Antibody Fv design against a Pseudomonas antitoxin domain

The target is an antitoxin Xre/MbcA/ParS toxin-binding domain-containing protein from Pseudomonas, possibly just one domain of it.

Target sequence: MSPDQHDRYLEVLDAAKSLFGGDLDAALHWLSCPLKAFGGKAPAAMVTTRLETDTAIELIRRLEHGFVA

Starting Fv: VH: QVQLQESGPGLVKPSETLSLTCTVSGGSISSDIYYAGWIRQPPGKGLEWIGSIGFRRRTDYNPSLKSRVTISVDTSKNQFSLKMNSMTAADTAVYYCARIEIYQFDPNSRNFDHLFEYWGQGTLVTVSS VL: QSALTQPPSVSGAPGQRVAISCTGSSANIGEGTDFHWYQQLPRTAPKLLIYGSNKRESGVPDRFSGSQSGTSASLVITGLQPEDEADYFCQSIDSSERLYVFGTGTKVTVL

Predicted complex (target, then binder):
């Protein structure tokens, strides 16, 4: 994992921890689960590009706040 | 696999409140991210989204129904609920609950959709005096 | 109200190709979003068939395919089978109203 990918992983992890109310074990579990929203990639794997990572963080925000347009 | 089952009365009198529950099996609402929606289908007609509830209990409602609809979740019972006030004959329909999946529209943008990934069997609600 | 318009019915003999169109009633429906398709067999609940305009749900035969052009979408069934006789609904979003919109539905009849 490159330094840039590691930093993006930490961004996704921080967002997931917030989604799960600080529960690190739940966040780590969810990060490992493939999602249809990401074409079968797990959230932890959404670190290859800046666009992927921003997409993962946006999904987390939508999960926190309900329907978005 | 995750399954959903609607339950509630099949007959409601005009002006009364419909109360339905959707029981989730094969998964836990409290230990997973769960998004659920309610959709109805009048006999021989199309589908109408009623509303949705998310993991943090945030709700969204069809604007045409919002004034008389409440959707809730009880994680200890693994259930979602629908209440709809002031029922009329026009509300006669099959009522479905469905698991919602959020889908990425375009990997080069940050737009997302909702899919209705798994559906319950549906329950017919007739509004008649 | 906003709608996704589909032909009321299409038909074909076994082995033939049928196509179902889905078109938004305004530019705000399907603009910048994908289309999803559901199959509803007689007296059953709808089932997710195609998502993201062109991706098949697990277990869906490859004779089902979808596409999108602008604010219109199409579902194609090749090699039509008797078990494909069902109602088909498209679905997208009205972004201006923040609501999910289902198509008017198409009955596929296998001759």
């Amino acid at each position: 994992m490159s330094p840039d990918q590691h930093d993006r992983y930490l961004e996704v992890l921080d967002a997931a921890k917030s989604l799960f109310g600080g529960d690190l074990d739940a966040a780590l579990h969810w990060l490992s689960c493939p999602l249809k929203a990401f074409g079968g990639k797990a959230p932890a794997a959404m670190v290859t590009t800046r666009l992927e990572t921003d997409t993962a963080i946006e999904l987390i925000r939508r999960l926190e706040h309900g329907f978005v347009a | 696999q995750v399954q959903l089952q609607e339950s509630g009365p099949g007959l409601v009198k005009p002006s009364e409140t419909l109360s339905l529950t959707c029981t989730v099996s094969g998964g836990s609402i409290s230990s997973d991210i769960y998004y659920a929606g309610w959709i109805r289908q009048p006999p021989g007609k199309g589908l109408e989204w009623i509303g949705s509830i998310g993991f943090r209990r945030r709700t969204d409602y069809n604007p045409s129904l919002k004034s008389r609809v409440t959707i809730s979740v009880d994680t200890s019972k693994n259930q979602f609920s629908l209440k709809m006030n002031s029922m009329t004959a026009a509300d006669t329909a099959v009522y479905y609950c469905a698991r919602i999946e959020i889908y990425q529209f375009d990997p080069n943008s940050r737009n997302f959709d909702h899919l209705f990934e798994y559906w319950g069997q549906g329950t017919l609600v007739t509004v008649s005096s | 109200q906003s709608a996704l318009t589909q032909p009321p019915s299409v038909s074909g003999a076994p082995g033939q190709r049928v196509a179902i169109s889905c078109t938004g009633s305004s530019a705000n429906i399907g603009e910048g979003t994908d289309f999803h398709w559901y199959q509803q067999l007689p007296r059953t609940a709808p089932k997710l068939l195609i998502y993201g305009s062109n991706k098949r749900e697990s277990g869906v035969p490859d004779r089902f395919s979808g596409s999108q052009s602008g604010t219109s979408a199409s579902l194609v069934i090749t090699g039509l089978q008797p078990e494909d006789e069902a109602d088909y609904f498209c679905q997208s979003i009205d972004s201006s109203e923040r609501l999910y919109v289902f198509g008017t539905g198409t009955k596929v009849t296998v001759l």

The site spans helical residues around L19, F20, W30 and T55 to H65, the P34 to A37 loop, and the tail around F67. Binder residues are marked HC (heavy chain) or LC (light chain), and unmarked residues are the target's. Numbering is sequential along each chain. All structures and effects here are predicted, and none is measured. Each variant is compared with the parent sequence, the best design up to that point.

1. HC I33->V with HC R110->G is predicted to improve binding. In CDR-H1, HC I33 has no steady contact, but the pose shifts and the valine settles against hydrophobic L19, F20, W30 and L63. In CDR-H3, the backbone hydrogen bond from HC 110 to R62 goes, while HC F105 now packs on R62. Added nonpolar contact may explain the gain, though neither replacement is tested alone. Both enter the parent sequence.

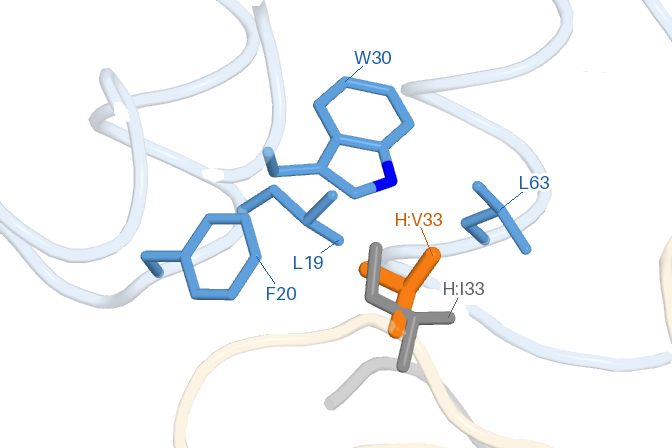
HC I33->V beside L19, F20, W30 and L63, with the old side chain gray, the new one orange and target residues blue. Only one of the repeated predictions is pictured each time, with dashes for its possible hydrogen bonds; the text goes by what most predictions agree on, which may be fewer bonds.

2. HC R58->Y, in CDR-H2, is predicted to impair binding. The arginine hydrogen-bonds to the E64 backbone, whereas tyrosine only rests against E64, H65 and G66. HC Y103 also loses K36. This helix end probably suits a flexible, positive hydrogen-bond donor better than a ring. The parent sequence stays.

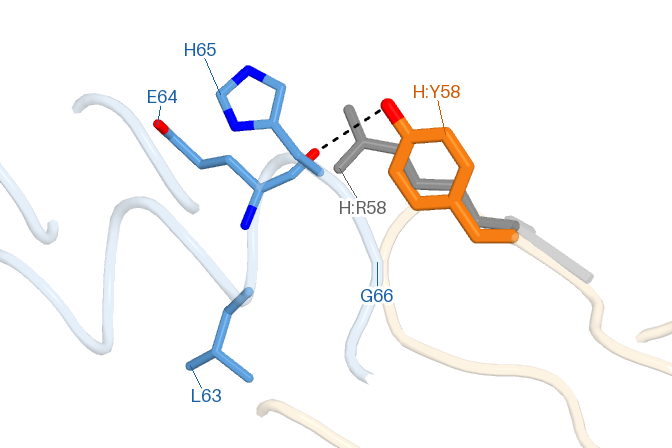
HC R58->Y with L63, E64, H65 and G66.

3. Together, HC S31->T, HC Y35->F, HC Y103->A and LC Y100->L are predicted to improve binding. The pose shifts again. HC T31 packs on H29 and hydrogen-bonds to it through the backbone, where serine only grazed it. HC 35 moves from L63 to F67, joined by LC L100, whose predecessor had no steady contact. HC A103 largely gives up K36, and HC Y34 and HC F55 take over W30 from HC V33. Enclosing F67 in nonpolar side chains plausibly helps, but the credit is shared. All four are carried forward.

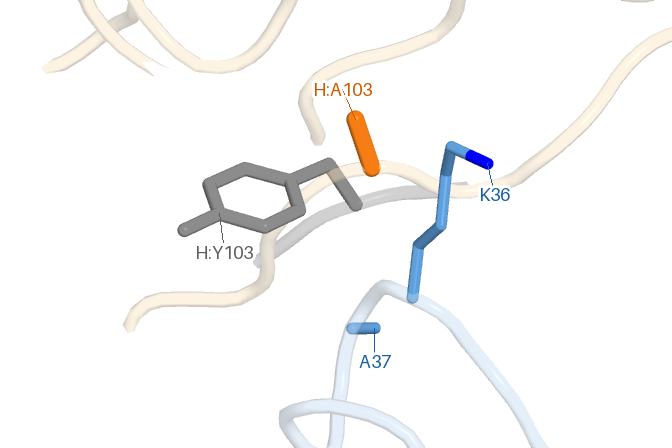
HC Y103->A with K36 and A37.

4. A variant with HC Y34->T, HC R56->F, HC I102->F and LC S95->T is predicted to impair binding greatly. HC T34 keeps F20 but not W30, and HC F56 cannot make the arginine's hydrogen bond to the S18 backbone. HC F102 keeps the backbone bond to A37 but trades packing on A37 and L59 for F67. LC 95 loses only a glancing contact. HC F55 also leaves L19, W30 and L63, so poorer coverage of that patch is a likely cause. Nothing is kept.

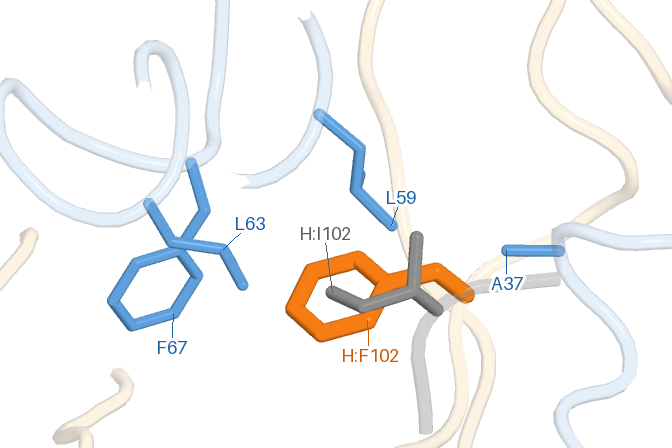
HC I102->F with A37, L59, L63 and F67.

5. HC D60->N leaves predicted binding about the same. This CDR-H2 residue still packs on F67 but loses its hydrogen bond to that residue's backbone, and HC R56 slips off L19 and G21. Neither the charge nor the bond seems essential. The parent sequence retains aspartate.

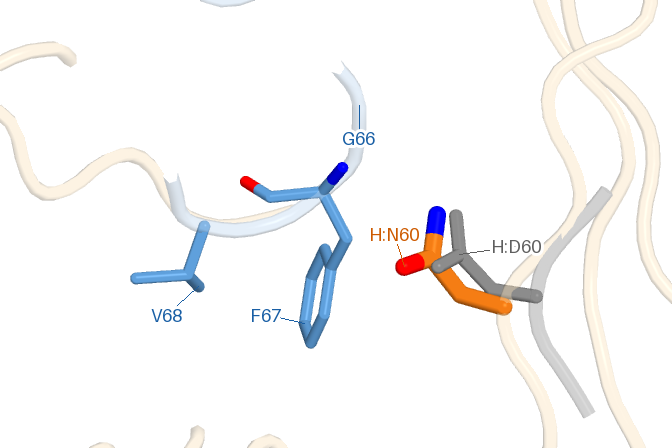
HC D60->N with G66, F67 and V68.

6. Pairing HC I102->D with LC E57->Y is predicted to impair binding severely. In the parent sequence, HC I102 lies against A37, L59 and L63, and LC E57 in CDR-L2 forms a salt bridge with K36. The variant has no reliable pose, so its contacts are unknown. Burying a carboxylate among leucines and removing a lysine's partner could each be costly. The pair is dropped.

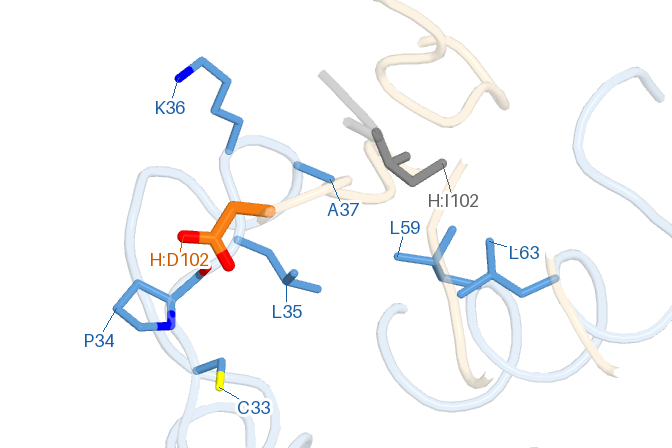
HC I102->D laid onto the parent sequence's pose, with the C33 to A37 stretch, L59 and L63.

7. HC Y34->F plus HC F55->W is predicted to impair binding sharply. Without its hydroxyl, HC 34 no longer holds F20 or W30. The tryptophan gains a hydrogen bond to the L19 backbone and keeps L19 and F20, but loses W30 and L63. Both replacements preserve aromatic character, so this patch appears sensitive to exact shape. Neither is kept.

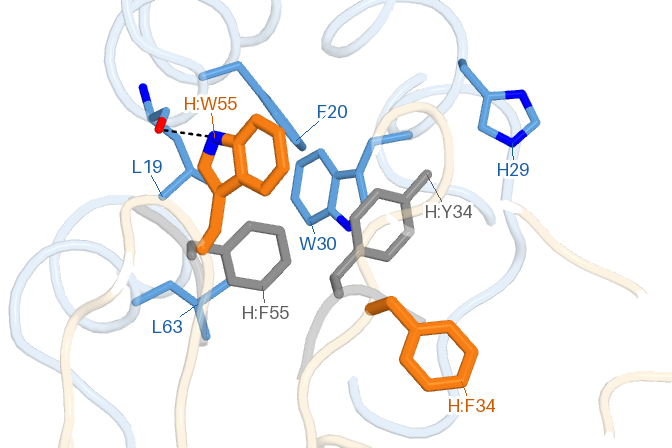
HC F55->W and HC Y34->F with L19, F20, H29, W30 and L63.

8. The set HC Y34->Q, HC I102->S, HC F105->W and LC L100->K is predicted to impair binding. Glutamine loses W30, serine only brushes L63, and lysine leaves F67. HC F105 lies along T55, E58, L59 and R62, but tryptophan reaches only R62. A new hydrogen bond from HC D32 to H29 apparently cannot offset so much lost packing. The parent sequence is unchanged.

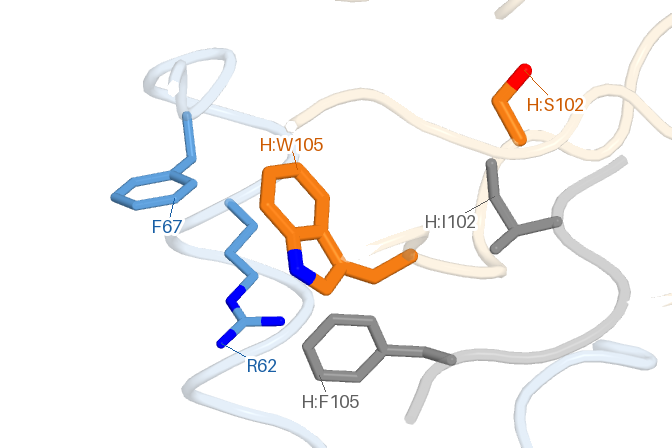
HC F105->W and HC I102->S with R62 and F67, the old binder laid onto the new pose.

9. With HC F112->D and LC E57->W, a large impairment of binding is predicted. HC F112 in CDR-H3 packs on L59, R62, F67 and A69, and LC E57 pairs with K36. The pose shifts and neither new residue holds a contact, although HC E101 takes up a salt bridge to K36. Aspartate probably cannot replace nonpolar packing, even near R62, but the two effects are not separated. Both are discarded.

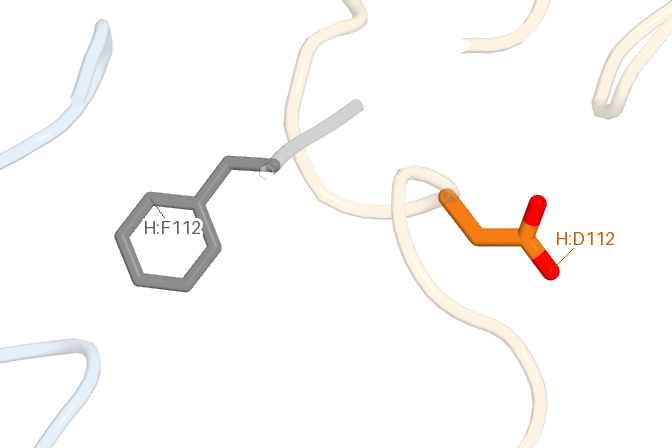
HC F112->D, with the old binder laid onto the new pose and no target residue near enough to draw.

10. HC T31->S, HC R56->T, HC A103->L and HC H114->L are jointly predicted to impair binding greatly. Serine loses the hold on H29, and the short threonine loses the S18 hydrogen bond. HC L103 gains packing on K36 and a backbone bond to A37, but HC E101 loses its bond to the K36 backbone. HC 114 stays on F67. The lost hydrogen bonds may outweigh the gains. The variant is set aside.

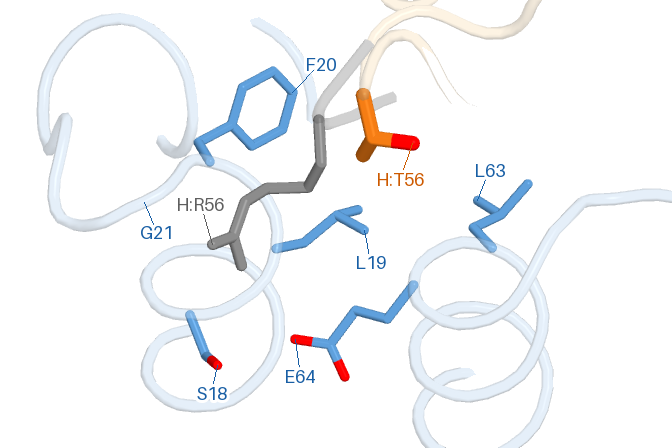
HC R56->T with S18 to G21, L63 and E64.

11. Combining HC T31->G, HC F105->Y, HC P107->A and HC G110->I is predicted to impair binding heavily. Glycine only skims H29, tyrosine leaves the T55 to R62 helix face, and alanine loses the proline's contact with T55. HC 110, again bonded to R62 through its backbone in the parent sequence, keeps that bond. Replacing proline and glycine may also reshape CDR-H3, loosening its grip on the helix. None is carried forward.

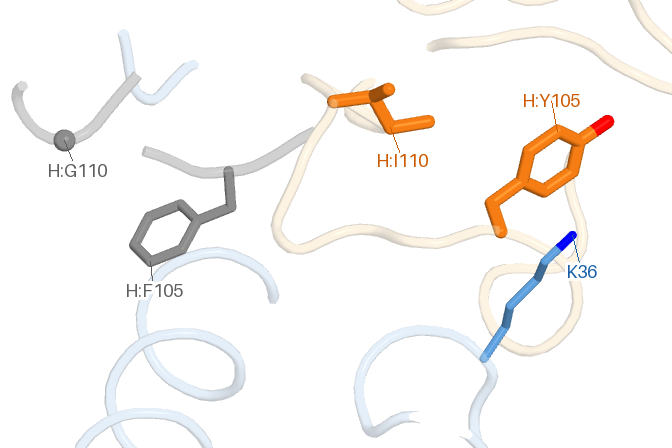
HC F105->Y and HC G110->I with K36, the old binder laid onto the new pose.

12. Predicted binding is essentially unchanged by HC F112->L with HC L115->Y. Leucine keeps R62 and F67, exchanges L59 for L63, and makes a backbone hydrogen bond with A69. HC 115 only grazes K36 either way. Set beside variant 9, this suggests HC 112 needs a hydrophobic side chain but not necessarily a ring. The parent sequence stands.

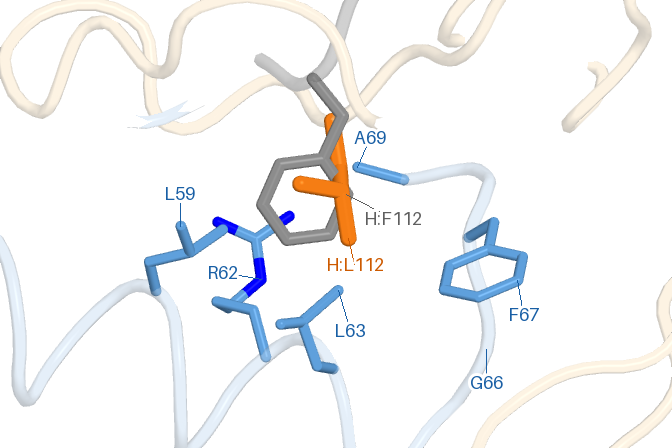
HC F112->L with L59, R62, L63, G66, F67 and A69.

13. HC D60->N, HC I102->W, LC S95->R and LC L100->H together are predicted to impair binding greatly. Asparagine again loses the F67 hydrogen bond, which was tolerated in variant 5, and LC 95 stays peripheral. Histidine leaves F67. Tryptophan keeps L59, L63 and the A37 backbone bond and reaches F67, but HC F55 loses W30 and L63. The echo of variant 4 suggests that a ring at HC 102 crowds its neighbor. All four are dropped.

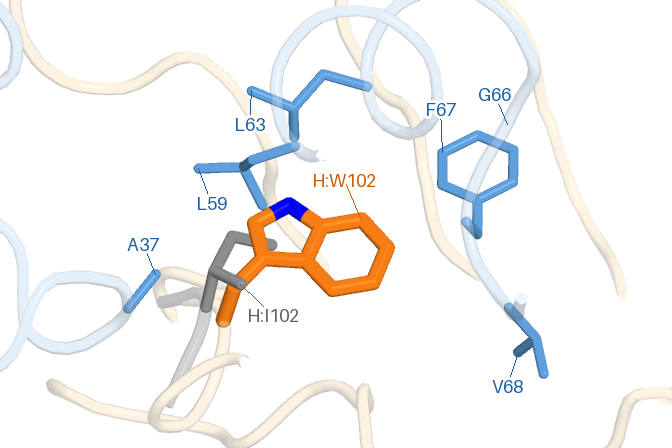
HC I102->W with A37, L59, L63, G66, F67 and V68.

14. On its own, HC H114->L is predicted to improve binding. Both side chains pack on F67 from CDR-H3, while HC I102 gains L35 and HC R56 loses G21. The contacts change little, but nonpolar leucine plausibly suits the phenyl ring better than histidine does. Its benefit was presumably masked in variant 10. It joins the parent sequence.

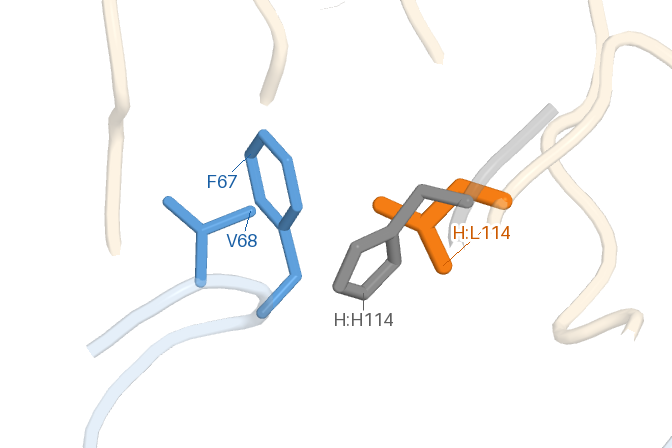
HC H114->L with F67 and V68.

15. HC P107->Y with LC F35->V makes no appreciable difference to predicted binding. Proline touches T55, while tyrosine spreads over L51, D54, T55 and E58. LC 35 in CDR-L1 has no steady contact before or after. The contacts do not explain why the wider footprint brings no gain. Neither replacement is adopted.

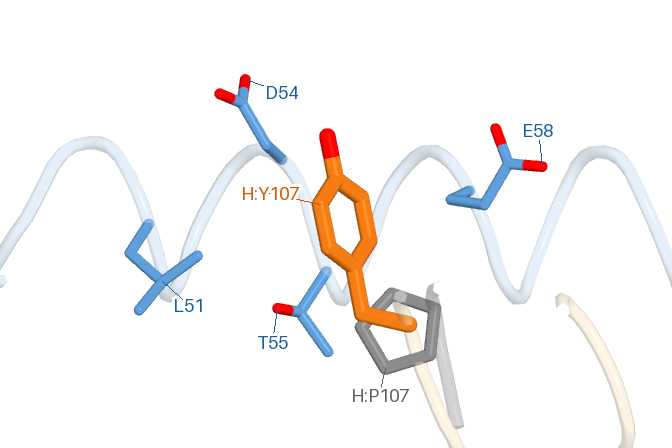
HC P107->Y with L51, D54, T55 and E58.

The best design is variant 14, which also carries the replacements of variants 1 and 3. It has a confidently modelled interface and is predicted to bind far better than the starting Fv.

Final Fv: VH: QVQLQESGPGLVKPSETLSLTCTVSGGSISTDVYFAGWIRQPPGKGLEWIGSIGFRRRTDYNPSLKSRVTISVDTSKNQFSLKMNSMTAADTAVYYCARIEIAQFDPNSGNFDLLFEYWGQGTLVTVSS VL: QSALTQPPSVSGAPGQRVAISCTGSSANIGEGTDFHWYQQLPRTAPKLLIYGSNKRESGVPDRFSGSQSGTSASLVITGLQPEDEADYFCQSIDSSERLLVFGTGTKVTVL

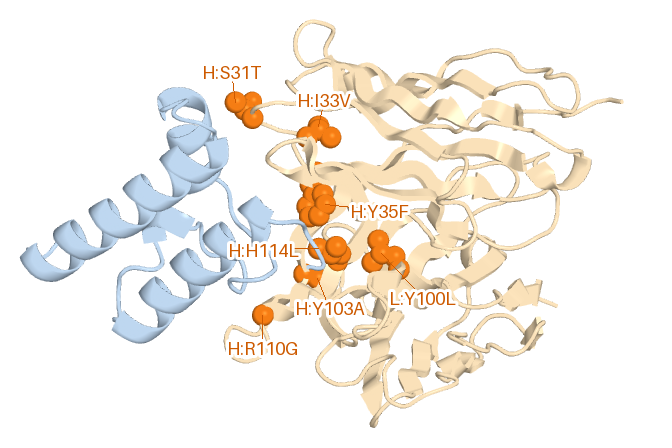
The final complex, with the target pale blue, the binder pale orange and side chains that differ from the start as orange spheres.

The predictions favor a closely fitted hydrophobic center. F67 is best surrounded by nonpolar side chains, here HC F35, HC W49, HC F112, HC L114 and LC L100, with leucine preferred to histidine at HC 114. The L19, F20, W30 and L63 patch suits HC F55, with HC Y34 packing on and hydrogen-bonding to W30. HC 102 favors a branched aliphatic residue between the K36 loop and L63, and HC F105 covers the helix from T55 to R62.

Around the rim, the predictions favor HC T31 at H29, arginines at HC 56 and HC 58 near S18 and the E64 helix end, and acidic HC E101 and LC E57 at K36. They disfavor tyrosine at HC 58, polar or charged residues at HC 102, HC 112 and LC 100, and larger rings at HC 55, HC 102 and HC 105. Most of these preferences come from combined replacements, so they are less certain than those at HC 58 and HC 114.